# Changing a nanobody against a Prosthecobacter MSMEG_0570 family protein

Target sequence: MPAVHYTVELPDGTRRQCYSPSTVIHDHFKKGEVMPMKDFITRSRTALNAASERVRQRFGFACSSAMDQLSEIEGWGRSYPADQTVRIISL

Starting nanobody, numbered sequentially along the chain: DVQLVESGGGLVQPGGSLRLSCAASGDISSIFDMGWYRQAPGKQRELVATISKRGYTNYADSVKGRFTISRDNAKNTVYLQMNSLRPEDTAVYYCNALSFSWDEDFQAYWGQGTLVTVSS

The predicted pose of the binder on its target:
């Protein structure tokens, strides 16, 4: 699988497609999981930094796509209350 | 396979500007990052800048504020605008693309390079 797309549902019911350059994302989320926005951001940061590091280890440079997705997710933390929930719709 | 073709290199005076272009063709659907590296004589190849499909950028500290990477996804082309050029920027500049492969292997593709010379 060349890339991992996964879909989440934000607290207002909006669904967003997210991207990881590595299947490592499957180690951090499960389909159907529900978690507070704060936890979603923390786990996303861990997962996407790990994905970027796999690229760095093989090719010697950071993965801008992983950092792009993390920046977007962190932006959601400024738009939604930290205690409201995110659901993993597909993965 | 992916083919990368650079253009825009040349000779420029210190303080001048150049714009490099790199067009990607072939099996481009799995490319996720594009960027620029450079190699000066006697030195190792070094990162200059990378950009995601959505425009997220990463720069080497040595070029921040002077170089700007951009990307036109409709043309599958990445650009490097180089301003305030210094003799230390003299190098062969290589376009790079990262593509996913089926076994979680990432594949890197490189262009043949374009020479930038900054000299009086």
């Amino acid at each position: 699988m060349p890339a991992v797309h996964y879909t989440v549902e934000l607290p207002d019911g909006t669904r967003r497609q997210c991207y990881s350059p590595s299947t490592v994302i499957h180690d951090h989320f499960k389909k159907g999981e529900v978690m507070p926005m704060k936890d979603f951001i923390t786990r996303s940061r861990t997962a996407l930094n790990a994905a970027s590091e796999r690229v760095r280890q093989r090719f010697g440079f950071a993965c801008s796509s992983a950092m792009d997705q993390l920046s977007e997710i962190e932006g959601w933390g400024r738009s939604y209350p930290a205690d409201q929930t995110v659901r993993i719709i597909s993965l | 396979d992916v083919q990368l073709v650079e253009s825009g290199g040349g000779l420029v005076q210190p303080g001048g500007s150049l714009r490099l272009s790199c067009a990607a063709s072939g099996d481009i659907s799995s490319i996720f990052d594009m960027g620029w590296y450079r190699q000066a004589p006697g030195k190792q190849r070094e990162l200059v800048a990378t950009i995601s499909k959505r425009g997220y950028t990463n720069y080497a500290d040595s070029v921040k504020g002077r170089f700007t990477i951009s990307r036109d996804n409709a043309k599958n082309t990445v650009y490097l605008q180089m301003n305030s050029l210094r003799p230390e920027d003299t190098a062969v500049y290589y376009c790079n693309a990262l593509s996913f492969s089926w076994d979680e292997d990432f594949q890197a593709y490189w262009g043949q390079g374009t020479l930038v010379t900054v000299s009086s």

Every structure and outcome here reflects a computer prediction of the interface, not a laboratory measurement.

## Round 1: F106L

F106, in the binder's CDR3 loop, lay against target V55, R58 and F59. With F106L applied, predicted binding went up, and this variant became the parent sequence.

L106 kept target F59, reached M1, A3 and P21, and formed a backbone hydrogen bond with M1. The smaller hydrophobic side chain probably let the loop settle against the target's N-terminus, although binder F32 and F100 gave up some contacts.

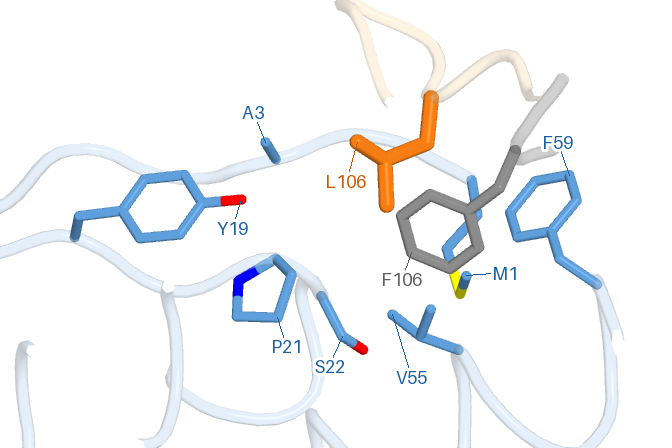
F106L near target M1, A3, P21, V55 and F59, with the old side chain gray, the new one orange and target residues blue. These views use one predicted model apiece and draw its polar contacts as dashes; the text goes by what most predictions agree on, which may be fewer bonds.

## Round 2: Y56F

Binder Y56, in CDR2, rested on the target's helical residues S64, M67, D68 and S71. Variant Y56F behaved in the prediction as a binder equivalent to the parent sequence, which was retained.

F56 kept these neighbors except S64, suggesting that the tyrosine hydroxyl added little.

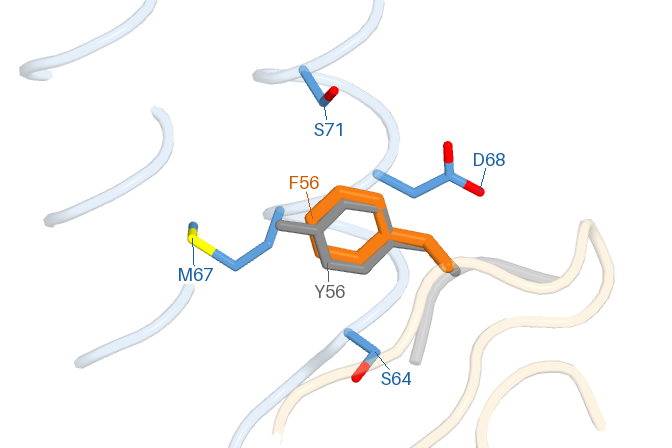
Y56F beside target S64, M67, D68 and S71.

## Round 3: F100E+E104H

In the binder's CDR3, F100 touched target A3, H5 and Y19, while E104 made a backbone hydrogen bond with A3. Given F100E+E104H, the variant was expected to surpass the parent sequence in binding, and both changes were carried forward.

E100 left target Y19 but stayed against A3 and H5, now hydrogen bonding to H5. H104 kept the backbone bond and also leaned on A3. A carboxylate is a natural partner for histidine, but either change could have supplied the gain.

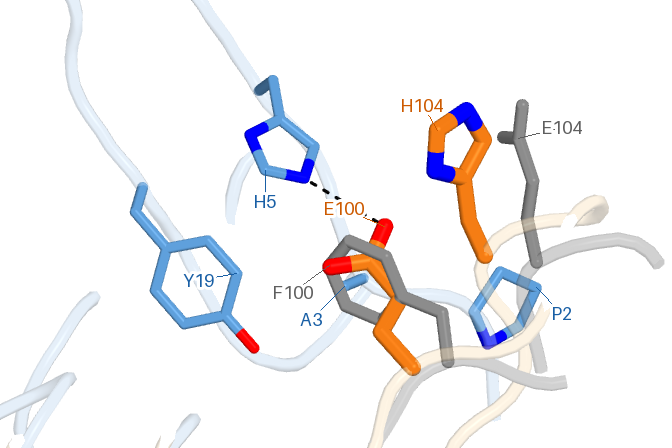
F100E+E104H beside target P2, A3, H5 and Y19.

## Round 4: H104Q+L106I

Binder H104 touched target A3 and L106 touched P21 and F59, with backbone bonds to A3 and M1, respectively. The H104Q+L106I variant showed poorer predicted binding and was dropped.

Both backbone bonds survived. Q104 no longer nestled against target A3, while I106 now did. Losing the ring or branching closer to the backbone may have spoiled the fit.

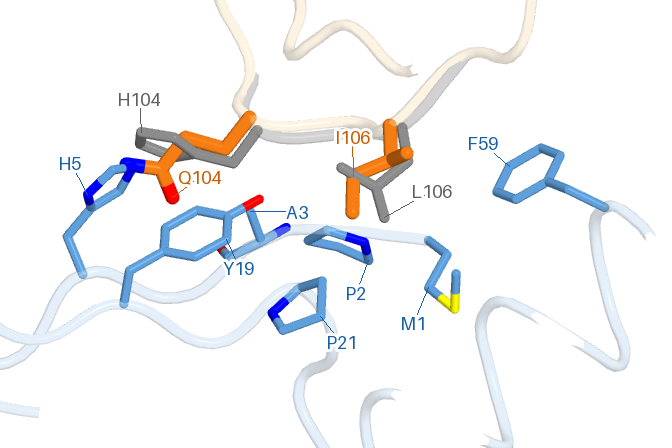
H104Q+L106I near target M1, A3, H5, P21 and F59.

## Round 5: D33S+L106Q

Binder D33, in CDR1, lay along target C63, S64 and S65, hydrogen bonding to the backbone of both serines and the S65 side chain. L106 touched target P21 and F59. With D33S+L106Q applied, predicted binding fell sharply, so the parent sequence stayed.

The model could not place this binder reliably. An aspartate suits the exposed backbone NH groups at the start of a helix, and serine may have been a weak substitute. Glutamine also brought a polar group to a hydrophobic patch, so either change could have been responsible.

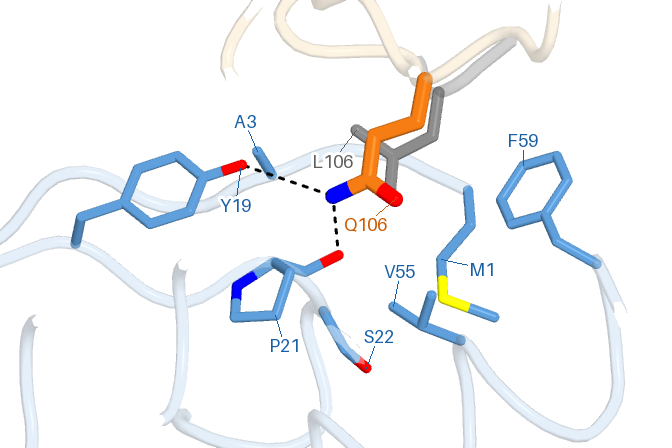
L106Q near target M1, A3, P21, V55 and F59.

## Round 6: I51S+H104I

Binder I51, in CDR2, only grazed target S64, and H104 lay against A3. Variant I51S+H104I behaved as a compromised binder in the prediction and was set aside.

Both positions kept their contacts, though binder E100 lost touch with target A3. That explains little. I51 usually faces a nanobody's core, so serine may have loosened the loop's support.

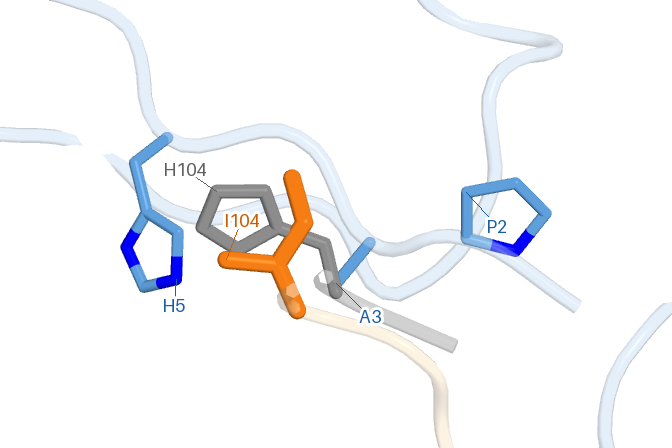
H104I beside target P2, A3 and H5.

## Round 7: Y56Q+L98M

Binder Y56 covered target M67, D68 and S71, and L98, in CDR3, met F59 and F61. Given Y56Q+L98M, the variant was expected to fall far short of the parent sequence in binding, and was discarded.

No trustworthy arrangement of the complex emerged. Removing the flat ring from the helix surface may have mattered, as may putting a more flexible chain against the phenylalanines.

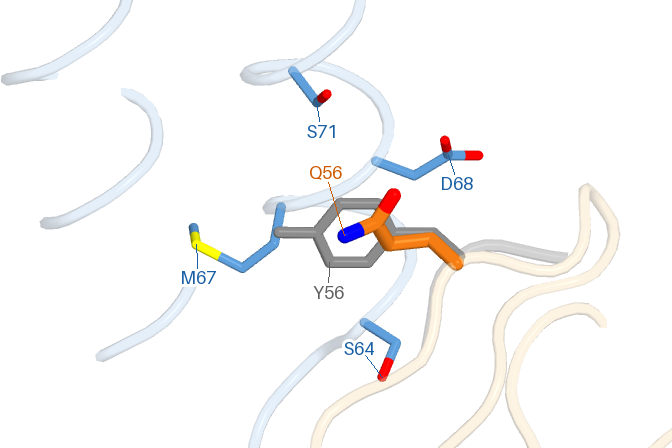
Y56Q beside target S64, M67, D68 and S71.

## Round 8: L98F

Binder L98 sat against target F59 and F61. The L98F variant showed weaker predicted binding, so leucine stayed.

F98 kept both partners and added target V55. The extra contact did not translate into a better design, perhaps because the rigid ring crowded a space that leucine already fitted.

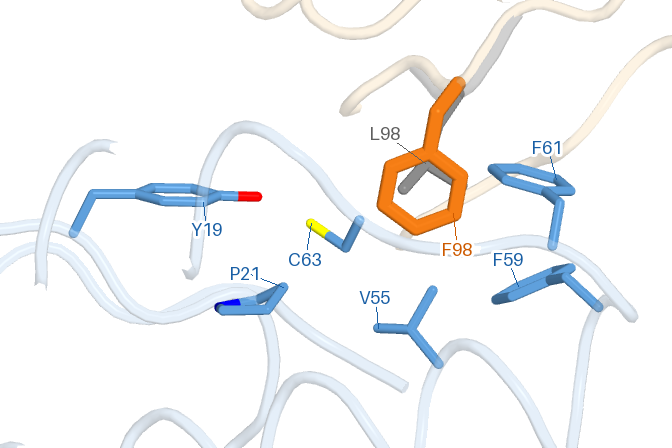
L98F near target V55, F59, F61 and C63.

## Round 9: E100S

Binder E100 touched target A3 and H5 and hydrogen bonded to H5. With E100S applied, predicted binding dropped steeply, and the change was rejected.

S100 bonded to the target's A3 backbone instead, and binder H104 lost its own backbone bond there. Serine was probably too short to reach target H5, which both phenylalanine and glutamate had touched, and may have disturbed the loop's pairing with the strand.

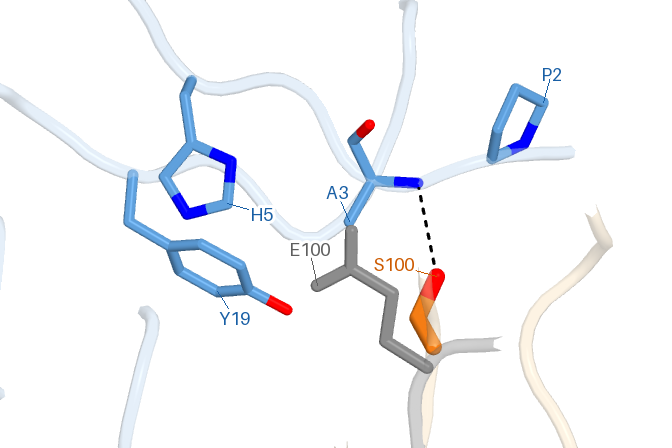
E100S beside target P2, A3, H5 and Y19.

## Round 10: F32N

Binder F32, in CDR1, touched target Y19 and S65. Variant F32N behaved as an improved binder in the prediction and became the parent sequence.

N32 hydrogen bonded to target Y19. Binder D33 and S52 gained bonds to target S64, and H104 reached H5, while Y37 and T50 lost bonds and E100 left A3. A small amide likely suited this partly polar spot and let neighboring residues reseat.

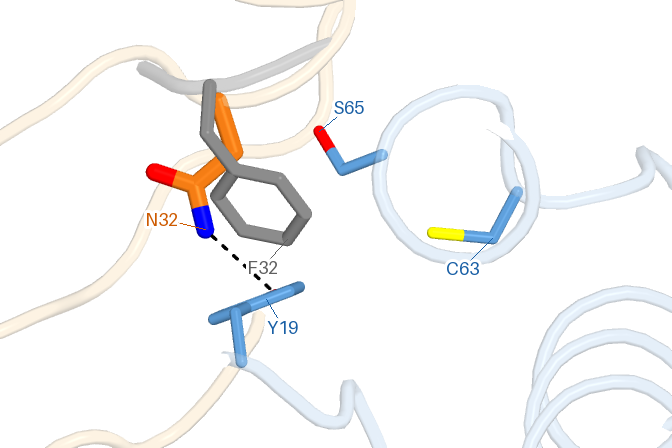
F32N beside target Y19, C63 and S65.

## Round 11: Y56F

In the new parent sequence, binder Y56 still lay on target M67, D68 and S71. Given Y56F, the variant was expected to roughly equal it in binding, and tyrosine remained.

F56 touched the same residues, again suggesting that the hydroxyl was dispensable.

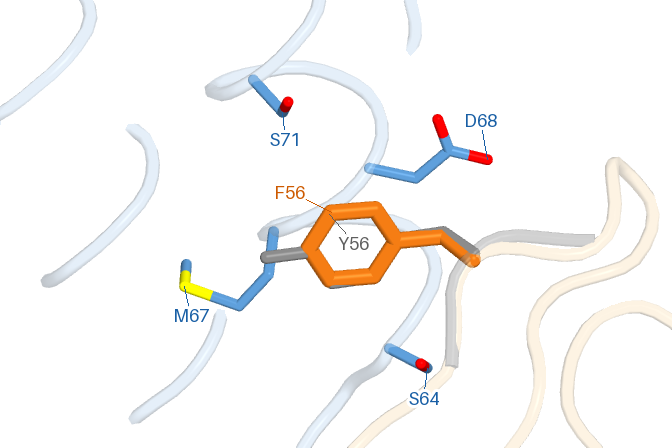
Y56F near target S64, M67, D68 and S71.

## Round 12: A108R

Binder A108, in CDR3, was tucked against target F59 and F61. The A108R variant showed much poorer predicted binding and was not kept.

R108 bonded to the target's F59 backbone, but both it and binder W110 lost contact with F61. Binder D33 and S52 also lost bonds to target S64. The long, charged side chain probably disrupted close hydrophobic packing, which new bonds from binder Y37 and T50 did not repay.

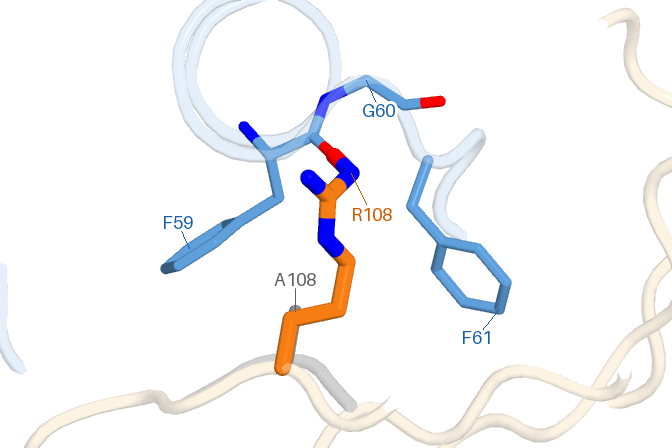
A108R beside target F59, G60 and F61.

## Round 13: S52N+A108Y

Binder S52, in CDR2, touched target S64, S65 and D68, hydrogen bonding to S64 and D68. A108 met target F59 and F61. With S52N+A108Y applied, predicted binding went far down, leaving the parent sequence in place.

N52 traded the bond to target S64 for one to S65. Y108 kept both phenylalanines and bonded to the F59 backbone, but binder N32 lost its bond to target Y19. Added bulk at either position may have shifted the binder, which would fit the A108R result.

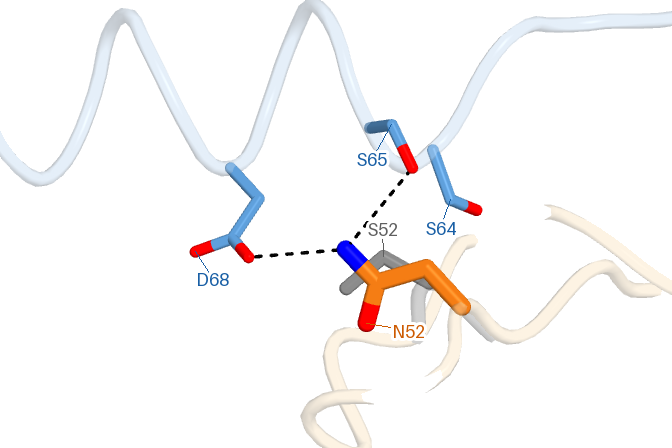
S52N beside target S64, S65 and D68.

## Round 14: L98F+D105E

Binder L98 touched target F59 and F61, and D105, also in CDR3, hydrogen bonded to the M1 backbone. Variant L98F+D105E behaved as a weaker binder in the prediction and was dropped.

F98 again added target V55, while E105 lay against M1 and P2 without the hydrogen bond. L98F had already been unfavorable alone, so the effect of D105E remained unclear.

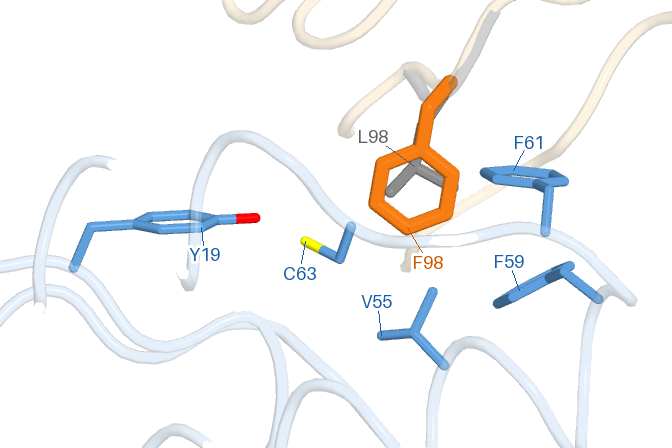
L98F among target Y19, V55, F59, F61 and C63.

## Round 15: I28T+H104Y

Binder I28, in CDR1, had no consistent contact with the target, whereas H104 lay against A3 and H5. Given I28T+H104Y, the variant was expected to bind less well than the parent sequence, which was retained.

T28 stayed clear of the target, and Y104 kept histidine's contacts, including the backbone bond. The contacts did not explain the decline.

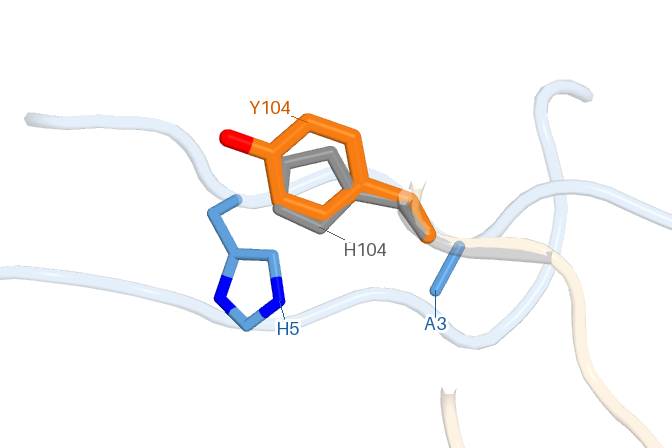
H104Y beside target A3 and H5.

## Round 16: Q107Y

Binder Q107, in CDR3, merely brushed target F59. The Q107Y variant showed essentially unchanged predicted binding and was not adopted.

Y107 made no lasting contact, so this side chain probably contributed little. Binder H104 stopped leaning on target A3 and D105 lost its bond to M1, without evident cost.

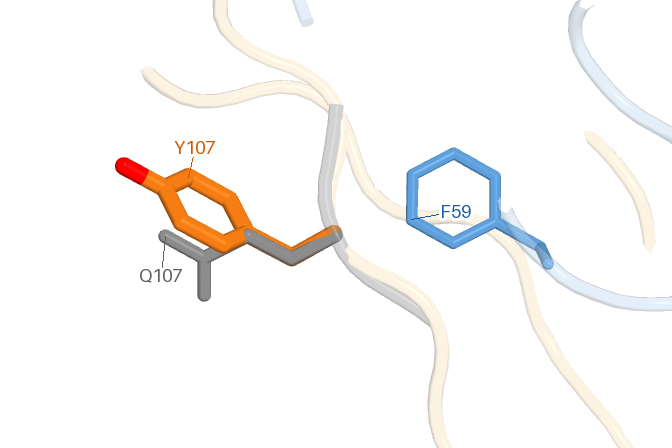
Q107Y near target F59.

## Round 17: L98P+L106V

Binder L98 touched target F59 and F61. L106 touched target A3, P21 and F59 and made a backbone bond with M1. With L98P+L106V applied, predicted binding fell heavily, and neither change was kept.

P98 retained only target F61, and V106 came away from the target. Binder N32 also lost its bond to target Y19. Proline's constrained backbone and valine's shorter reach could each have unseated CDR3.

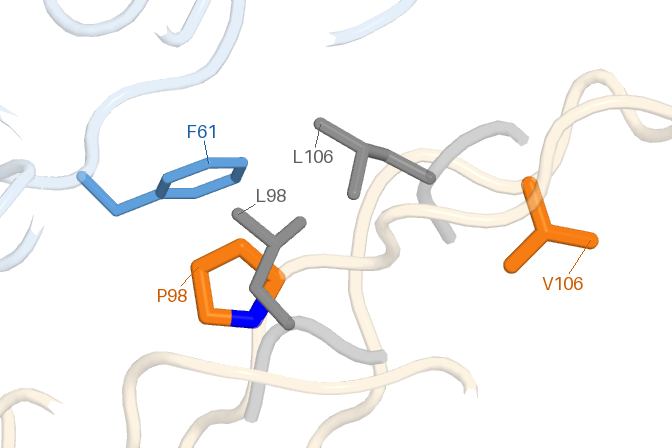
L98P+L106V near target F61, with the old binder superimposed on the new pose.

## The best design

The best design carried F32N+F100E+E104H+F106L. It was predicted to bind far better than the starting nanobody, with a confidently modelled interface.

Final sequence: DVQLVESGGGLVQPGGSLRLSCAASGDISSINDMGWYRQAPGKQRELVATISKRGYTNYADSVKGRFTISRDNAKNTVYLQMNSLRPEDTAVYYCNALSESWDHDLQAYWGQGTLVTVSS

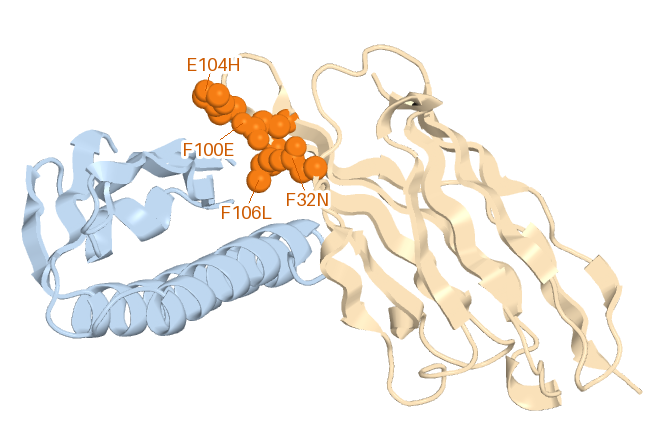
The whole final complex, with the target pale blue, the binder pale orange and side chains that differ from the start as orange spheres.

## What this target wants from a binder

Around target F59 and F61, the predictions favored closely fitted hydrophobic side chains: binder L98, L106 and a small A108, with Y37, N96 and W110 also meeting F61. They disfavored phenylalanine at binder position 98 and arginine at 108, even though each made a new contact.

At the target's N-terminal end, the predictions favored backbone pairing through binder H104 and L106, and glutamate rather than serine at 100 to reach target H5. Every variant replacing H104 fared worse, though each carried another change. Toward target Y19, asparagine at binder position 32 was preferred to phenylalanine.

Along the target helix from S64 to E72, the favored design kept binder D33 and S52 for hydrogen bonds, R54 for salt bridges to target D68 and E72, and an aromatic ring at 56, where tyrosine and phenylalanine served equally. Support for D33 and S52 came only from contacts and paired changes, and R54 was never varied. Overall, the predictions favored preserving this polar network and avoiding extra bulk or charge against the target's phenylalanines.